A glutamate on a helix of the target, a glutathione S-transferase domain protein from Actinomycetes, sat against the first binding loop of an antibody's heavy chain, held by hydrogen bonds and flanked by a tyrosine. That antibody Fv was the starting point for a series of candidates, each compared with the parent sequence, meaning the best design up to that point. Every structure and every effect on binding described here was computed, not measured.

Target: MTVDETLLHLCTPAERAAYELAGRIAPPSLDEVGFVHLSTPDQVALPAQRLFAGRTDLSLLVVDPAVLTDAGVEVRWEPGVPGDPESMRFPHAYGAVPAEAIRAVLPYPPGPDGFTAPQLP

Starting antibody: VH: QVQLVQSGAEVKKPGASVKVSCKASGYTLNYNVSNWMRQAPGQGLEWMGWILLLLDRSKYADKFQGRVTFTLDTSISTAYMELSRLRSDDTAVYYCARLMQKDKAFDYWGQGTLVTVSS VL: DVVMTQSPLSLPVTLGQPASISCRSSQSLVDSYGDTLLHWYLQKPGQSPQLLIYKASNRASGVPDRFSGSGSGTDFTLKISRVEAEDVGVYYCMQSIEAPITFGQGTKLEIK

This is the structural model for those sequences.
């Protein structure tokens, strides 16, 4: 097994319900920026805190990269903004993520001082 | 449909500050990179920097470092650029633009805000 | 910083004739995924810039097919097969491979 980073998609209950209805992860940001934002466990706390501070109802969708490959959805590891250092790479899924790529749905509550790296089973 | 609408023209004296707003519709600021450019009269385009809420980061071109601040108010879908200690050579039209991150190009621009700095 | 050099800076063209604008970068604009991060904008008189060509050769939505972009690495060309009156304005190339994002000096296209 190649040692790959775990791929997570952070979402709200409303987004999760929309994804289940649609059969795919296709948030509005997909059309806006051209890819679905994913995160590693070490990366996900910052967007959770910046976008959703105080929320106790967030979920992490664990995404299977092999299913993305089979569906023709390329994952690129890119700086968050053009011209940023290569060491600041984030996983971007270039297309909607099919629901069958979701291996698990994990609750993601904040700790006492805000969001921290998640404990994965 | 995507639209960027900027605040109106400003006249300032040297040493003052200016804050230009850029209201976005048709997309959210949370995941999008907001950029600022300026264009002095009869001159070319100059990049000032960007802000991205998702990563809690901003970057400013070196010549503006220490004088410029970008902020976002996502509750009203508005980006702001504040430039302090204005000089006469800061007279320019200031533009906001969205970076289409997949293609890494500015696909939508505001209409521009003329800032005139005169003594 | 990446220096972007356009030529010519002034381009008078007879209506209906072709036009060609050159842009050269001080370093390669090809990223680690093989995309060429060179873009072309048109600023019509009194307007904000609008995207014409992205990633060297892709026309933006709504851009007529008389506009085409080519080149790779450090040398790029924007061509207009038949200039129309609405094409008047200043053309800028731009790189987005590294910060600071930089533009060429502009090429002013006029009908003569």
């Amino acid at each position: 097994m190649t040692v790959d980073e775990t791929l997570l998609h952070l979402c709200t209950p409303a987004e999760r319900a929309a994804y289940e209805l649609a059969g795919r992860i296709a948030p509005p940001s997909l059309d806006e920026v051209g890819f679905v934002h994913l995160s590693t466990p070490d990366q996900v706390a910052l967007p959770a805190q910046r976008l959703f501070a105080g929320r106790t109802d967030l979920s992490l969708l664990v995404v299977d990269p092999a299913v993305l490959t089979d569906a023709g959805v390329e994952v690129r590891w890119e700086p968050g903004v053009p011209g940023d250092p290569e060491s600041m790479r984030f996983p971007h899924a270039y297309g909607a993520v099919p629901a069958e790529a979701i291996r698990a749905v994990l609750p993601y509550p904040p700790g006492p001082d805000g969001f921290t790296a998640p404990q994965l089973p | 449909q995507v639209q960027l609408v900027q605040s109106g023209a400003e006249v300032k004296k040297p040493g003052a500050s200016v804050k230009v707003s850029c209201k976005a519709s048709g997309y959210t600021l949370n995941y999008n990179v907001s950029n600022w450019m300026r264009q002095a009269p009869g001159q070319g385009l100059e990049w000032m920097g960007w802000i991205l809420l998702l990563l809690d980061r901003s970057k400013y071109a070196d010549k503006f470092q220490g004088r410029v601040t970008f902020t976002l108010d996502t509750s009203i879908s508005t980006a702001y650029m504040e430039l302090s200690r204005l000089r006469s050579d800061d007279t320019a039209v200031y533009y906001c633009a969205r970076l289409m991150q997949k293609d890494k190009a500015f696909d939508y621009w505001g209409q521009g805000t003329l800032v005139t700095v005169s003594s | 910083d990446v220096v972007m050099t356009q030529s010519p800076l002034s381009l008078p063209v007879t209506l209906g004739q072709p036009a060609s604008i050159s842009c050269r970068s001080s370093q390669s604009l090809v990223d680690s995924y093989g995309d060429t991060l060179l873009h072309w904008y048109l600023q019509k008189p009194g307007q904000s810039p609008q995207l014409l060509i992205y990633k060297a050769s892709n026309r933006a939505s709504g851009v007529p097919d008389r506009f085409s972009g080519s080149g790779s690495g450090t040398d790029f060309t924007l061509k207009i097969s038949r200039v129309e009156a609405e094409d008047v304005g200043v053309y800028y190339c731009m790189q987005s491979i590294e910060a600071p994002i930089t533009f060429g000096q502009g090429t002013k296209l006029e009908i003569k």

Residues are numbered sequentially along each chain, not by an antibody scheme. The glutamate was target Glu32, beside CDR-H1. CDR-H2 covered target Pro47, Arg50, Leu51 and Val81, CDR-H3 reached target Val33 and Pro82, and CDR-L1 met target Arg76.

The first candidate carried light-chain Ile97Thr, in CDR-L3, where the isoleucine only grazed target Gly83. Predicted affinity stayed about level, and the mutation was set aside. Threonine made the same faint contact, so there was probably little to gain or lose.

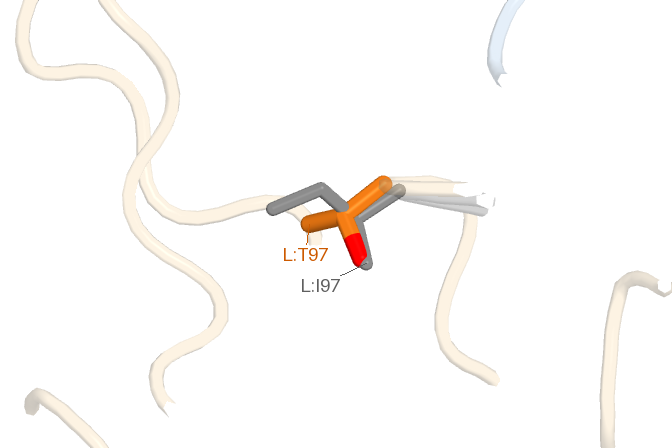
Light-chain Ile97Thr, with the old side chain in gray and the new in orange; target residues, blue in other close-ups, are too distant to be drawn. The close-ups each come from a single predicted structure, whose polar contacts are dashed; the discussion ignores those that don't recur across predictions.

Next door, light-chain Ser96Thr replaced a serine lying just within reach of target Pro82 and Gly83. Predicted affinity increased greatly, and this became the parent sequence. The threonine itself still only brushed those residues, but light-chain Ala99 gained a backbone-to-backbone hydrogen bond with target Gly83. Heavy-chain Asp56 also met target Leu46, and heavy-chain Met100 met target Glu32. The branched side chain may have settled CDR-L3 into a shape that seated the whole antibody better.

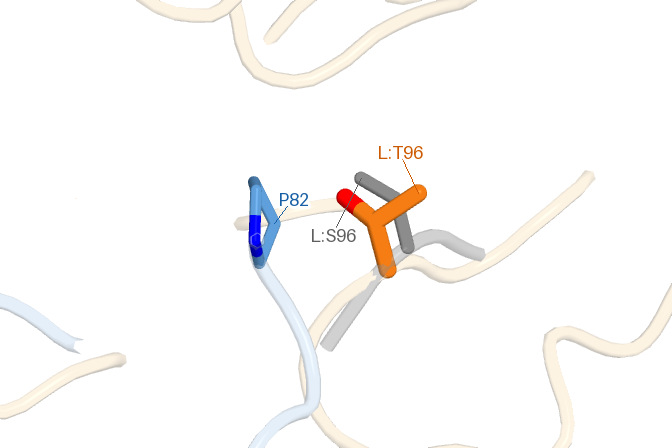
Light-chain Ser96Thr beside target Pro82.

Heavy-chain Leu53Phe and Met100Tyr came together. The leucine, in CDR-H2, had rested on target Leu51, and the methionine, in CDR-H3, on target Glu32 and Val33. The pair was predicted to be advantageous, and both mutations were carried forward. Phe53 lay against target Arg50 and hydrogen-bonded to it through its own backbone, while Tyr100 kept the methionine's contacts and added target Gly34. Heavy-chain Leu54 picked up target Leu51, though neighboring contacts with target Gly80 and Leu46 were lost. The rings plausibly covered the surface better, but neither mutation could be credited alone.

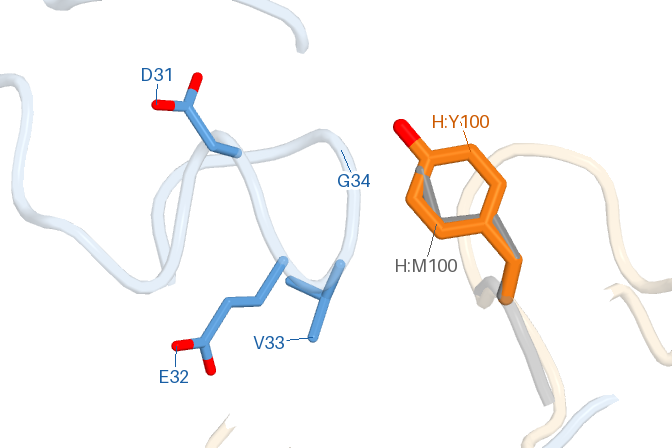
Heavy-chain Met100Tyr with target Asp31, Glu32, Val33 and Gly34.

Another pair combined heavy-chain Phe53Pro, at the ring lying on target Arg50, with heavy-chain Gln101Arg, at a CDR-H3 glutamine touching target Val33 and Phe35. This was predicted to be severely damaging, and the parent sequence stood. Pro53 kept the backbone hydrogen bond but lost the packing against Arg50. Arg101 retained the glutamine's contacts and bonded to the backbone of target Gly80, while heavy-chain Tyr31 lost target His37. Proline may have strained its loop, or arginine's charge may have suited the nonpolar patch poorly; the two effects could not be separated.

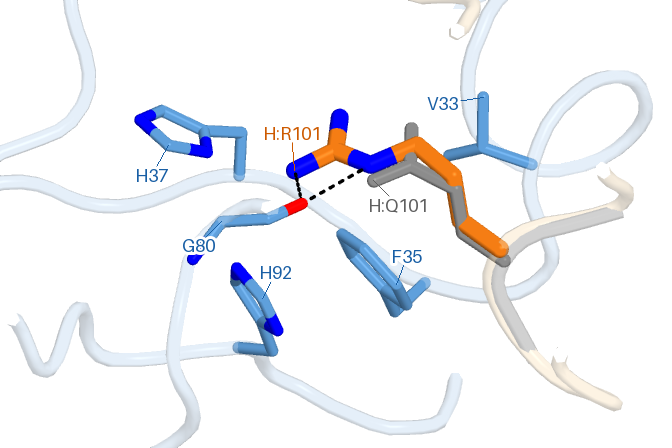
Heavy-chain Gln101Arg among target Val33, Phe35, His37, Gly80 and His92.

Heavy-chain Leu54Trp enlarged a CDR-H2 residue nestled against target Pro47 and Leu51. It was predicted to be tolerated, without benefit, and was not kept. Tryptophan also reached target His37 and Phe90, but heavy-chain Leu52 came away from target Val81, so gains and losses may have cancelled.

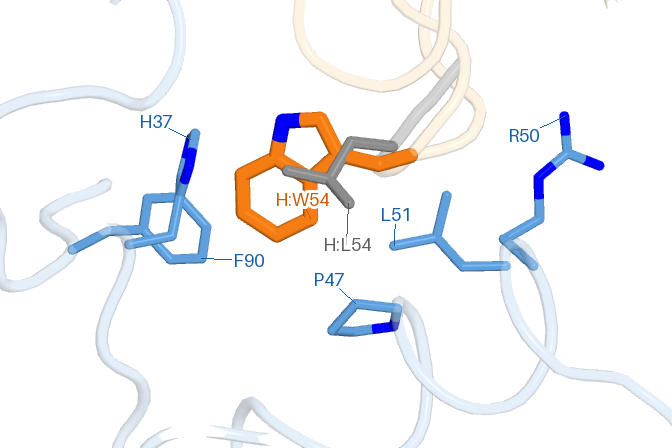
Heavy-chain Leu54Trp with target His37, Pro47, Arg50, Leu51 and Phe90.

In CDR-H1, heavy-chain Asn32Trp replaced an asparagine that hydrogen-bonded to target Glu32. Predicted affinity decreased, and the candidate was dropped. Tryptophan still bonded to the glutamate and pressed against both it and target Val33. However, heavy-chain Tyr27 lost its contact with Glu32, and heavy-chain Gln101 lost its own with Val33. The bulky ring seemed to win its place at its neighbors' expense.

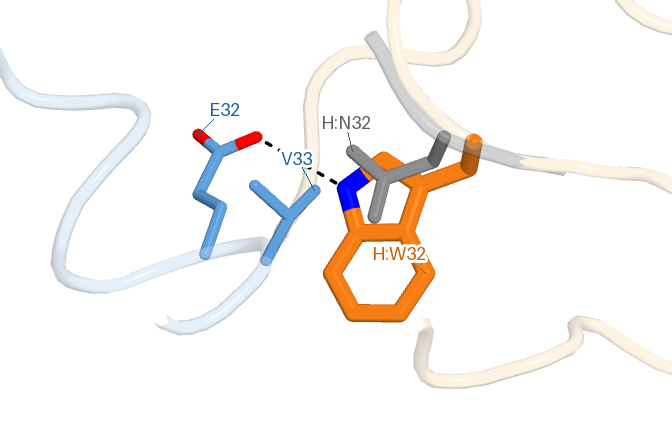
Heavy-chain Asn32Trp next to target Glu32 and Val33.

Heavy-chain Asn32Arg swapped the same hydrogen-bonding asparagine for a positive side chain. A large decrease in predicted affinity followed, so asparagine stayed. Arginine lay against target Glu32 and Val33 but bonded to the glutamate's backbone, forming no salt bridge. Heavy-chain Thr28 lost its hydrogen bonds to Glu32, and heavy-chain Tyr27 again lost contact. As with tryptophan, the likely trouble was size, which a complementary charge did not make up for.

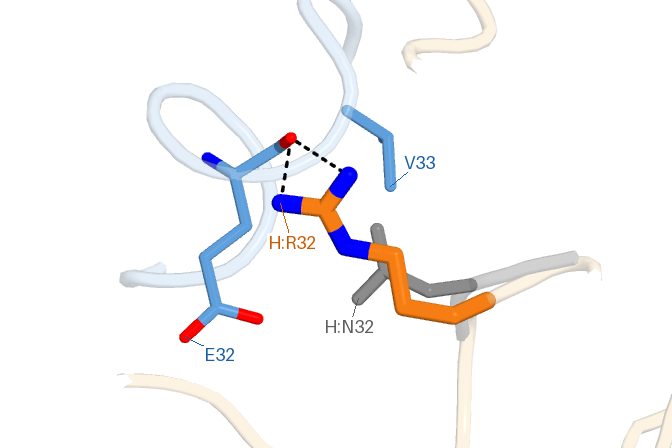
Heavy-chain Asn32Arg next to target Glu32 and Val33.

Heavy-chain Tyr100Phe removed the hydroxyl from the ring covering target Glu32, Val33 and Gly34. The change was predicted to be harmless but no improvement, leaving tyrosine in place. Phenylalanine made the same contacts, suggesting that the hydroxyl contributed little.

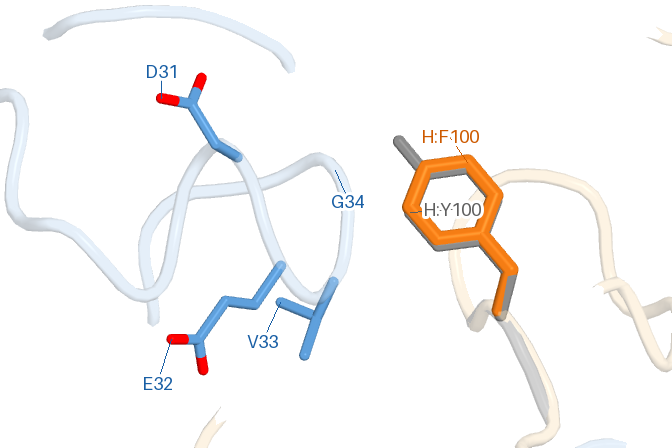
Heavy-chain Tyr100Phe with target Asp31 through Gly34.

Heavy-chain Tyr100Leu took the ring away from that stretch altogether. Predicted affinity hardly moved, and the parent sequence was retained. Leucine touched only target Val33, but heavy-chain Gln101 gained a hydrogen bond to the backbone of target Gly80, and heavy-chain Lys104 no longer sat near the like-charged target Arg76. Those shifts may have offset the lost packing, or the ring may never have mattered much.

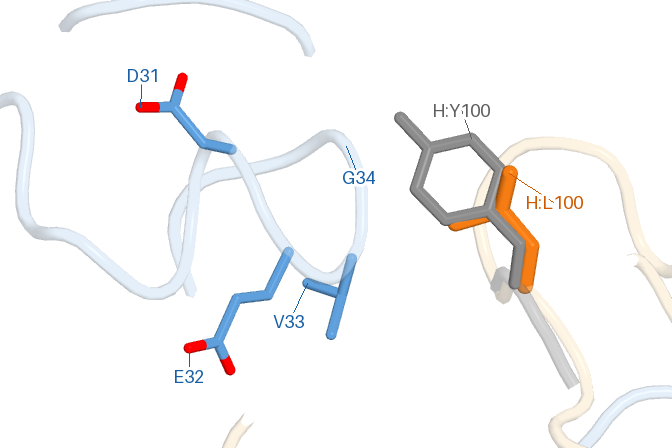
Heavy-chain Tyr100Leu with target Asp31 through Gly34.

Back in CDR-H2, heavy-chain Arg57Ser shortened a residue that formed a salt bridge with target Asp84 and leaned on target Met88. The mutation was predicted to be helpful and joined the parent sequence. Serine only skimmed target Val81 and Asp84, while heavy-chain Leu55 regained target Gly80. These contacts did not fully explain the gain. Perhaps immobilizing the long arginine and stripping away its water had cost more than the salt bridge returned.

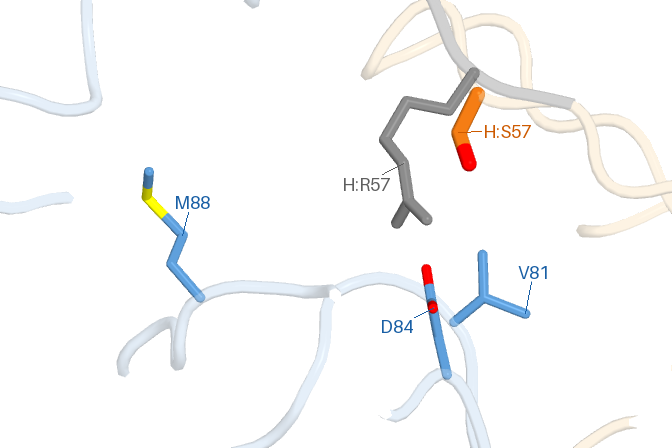
Heavy-chain Arg57Ser near target Val81, Asp84 and Met88.

Heavy-chain Thr28Ser altered a CDR-H1 residue that hydrogen-bonded to target Glu32 through both backbone and side chain. It was predicted to be neutral and was not adopted. Serine kept only the backbone bond, which suggested that the side-chain bond was dispensable.

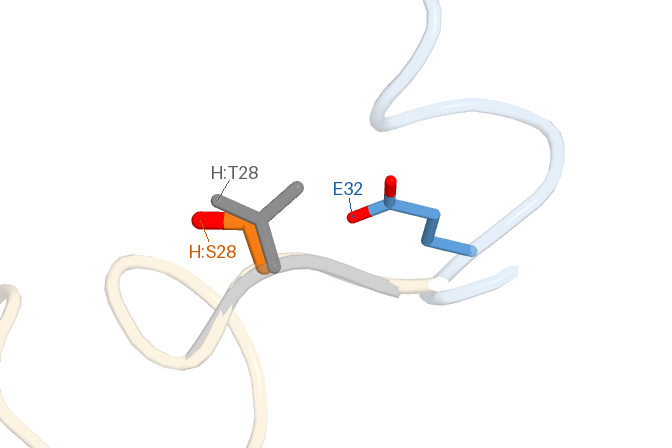
Heavy-chain Thr28Ser beside target Glu32.

With heavy-chain Leu99Ile, a CDR-H3 leucine resting on target Pro82 became its isomer. Predicted affinity was essentially unchanged, so leucine remained. Isoleucine met the same proline, which apparently accepted either nonpolar shape.

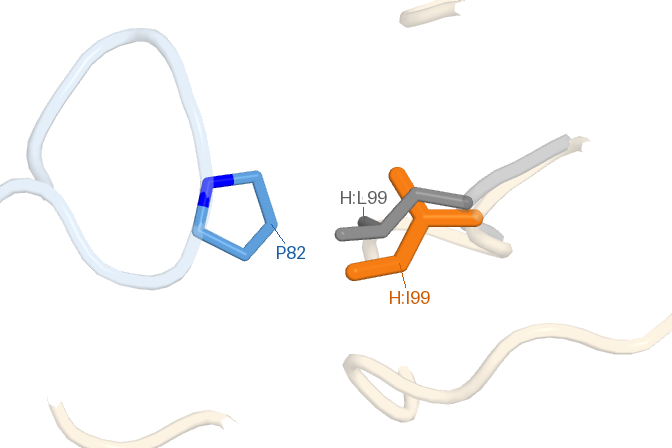
Heavy-chain Leu99Ile beside target Pro82.

Heavy-chain Phe53Tyr added a hydroxyl to the ring against target Arg50. This was predicted to be tolerated, though it did not displace the parent sequence. Tyrosine preserved the existing contacts and added a hydrogen bond to the arginine's backbone. Such a bond may merely have replaced one to water.

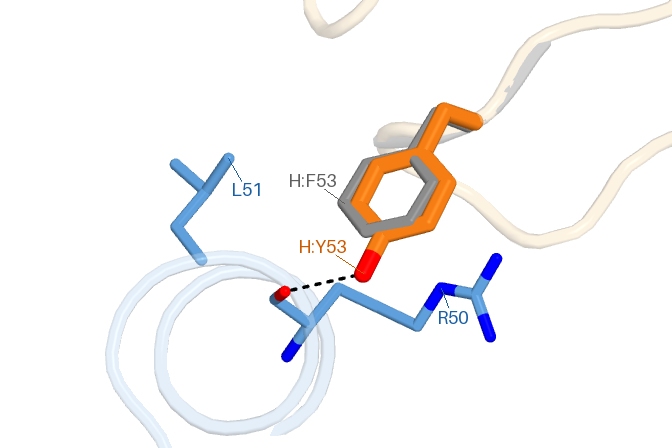
Heavy-chain Phe53Tyr with target Arg50 and Leu51.

Heavy-chain Tyr100Trp put a larger ring where tyrosine spanned target Glu32 to Gly34. Predicted affinity held steady, and tyrosine was kept. Tryptophan extended the contact to target Asp31, but extra coverage here seemed to be worth little, in line with the phenylalanine and leucine results.

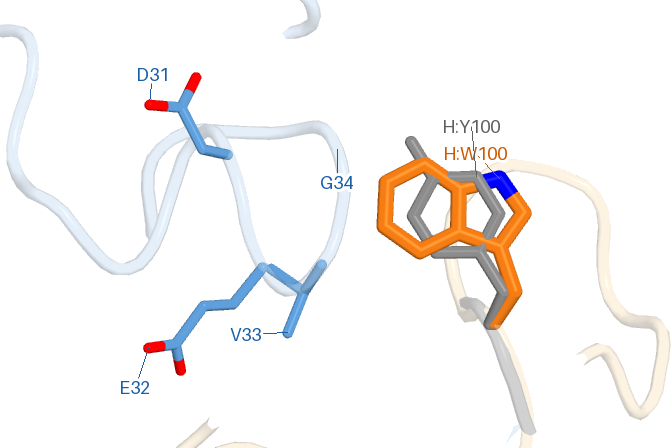
Heavy-chain Tyr100Trp with target Asp31 through Gly34.

Light-chain Glu98Gln neutralized a CDR-L3 glutamate in glancing contact with target Gly83. The mutation was predicted to be harmless, with no advantage, and was left out. Glutamine stayed just as peripheral, so the charge probably played little part.

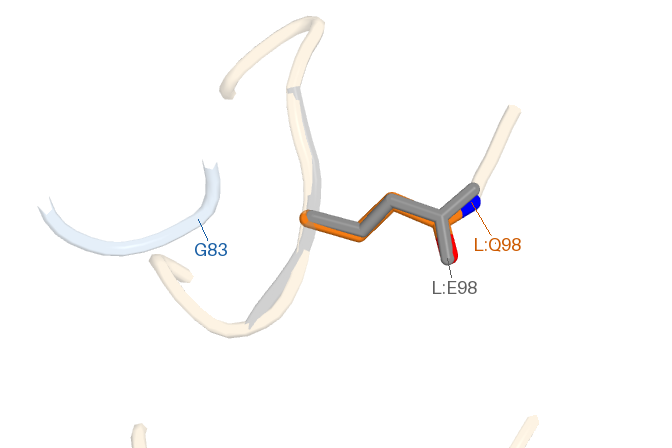
Light-chain Glu98Gln near target Gly83.

The best design overall was the candidate that introduced heavy-chain Arg57Ser, on top of light-chain Ser96Thr and heavy-chain Leu53Phe and Met100Tyr. Its predicted affinity was far higher than the starting antibody's, and its interface was modelled with confidence.

Final antibody: VH: QVQLVQSGAEVKKPGASVKVSCKASGYTLNYNVSNWMRQAPGQGLEWMGWILFLLDSSKYADKFQGRVTFTLDTSISTAYMELSRLRSDDTAVYYCARLYQKDKAFDYWGQGTLVTVSS VL: DVVMTQSPLSLPVTLGQPASISCRSSQSLVDSYGDTLLHWYLQKPGQSPQLLIYKASNRASGVPDRFSGSGSGTDFTLKISRVEAEDVGVYYCMQTIEAPITFGQGTKLEIK

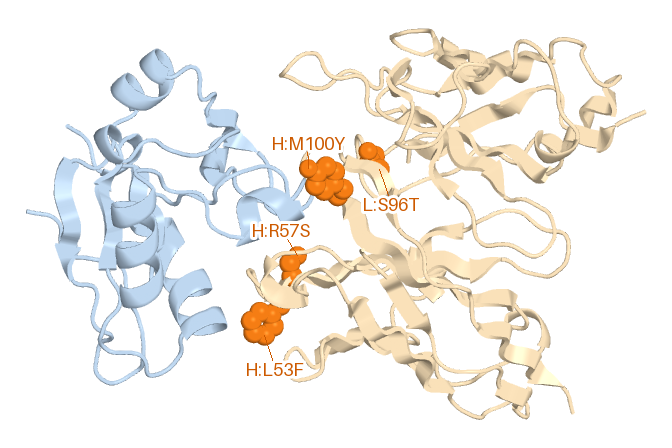
The final complex, with the target in pale blue, the antibody in pale orange and the side chains that differ from the start as orange spheres.

For this target, the predictions favored an uncrowded CDR-H1 around target Glu32, with heavy-chain Tyr27 alongside, a backbone hydrogen bond from position 28 and a compact, polar asparagine at 32. In CDR-H2 they favored phenylalanine or tyrosine at heavy-chain 53 against target Arg50, nonpolar residues at 52, 54 and 55, and serine over arginine at 57. In CDR-H3, leucine or isoleucine served at heavy-chain 99, and leucine or an aromatic ring at 100. Threonine at light-chain 96 gave the largest predicted gain, apparently by positioning other residues.

Salt bridges from heavy-chain Asp56 to target Arg50, heavy-chain Lys104 to target Glu78 and light-chain Asp35 to target Arg76 framed the modelled interface, though none was varied. The changes to avoid were bulky residues at heavy-chain 32 and the combination of heavy-chain Pro53 with Arg101. Throughout, the predictions favored side chains that let their neighbors sit well over those that simply touched more of the target.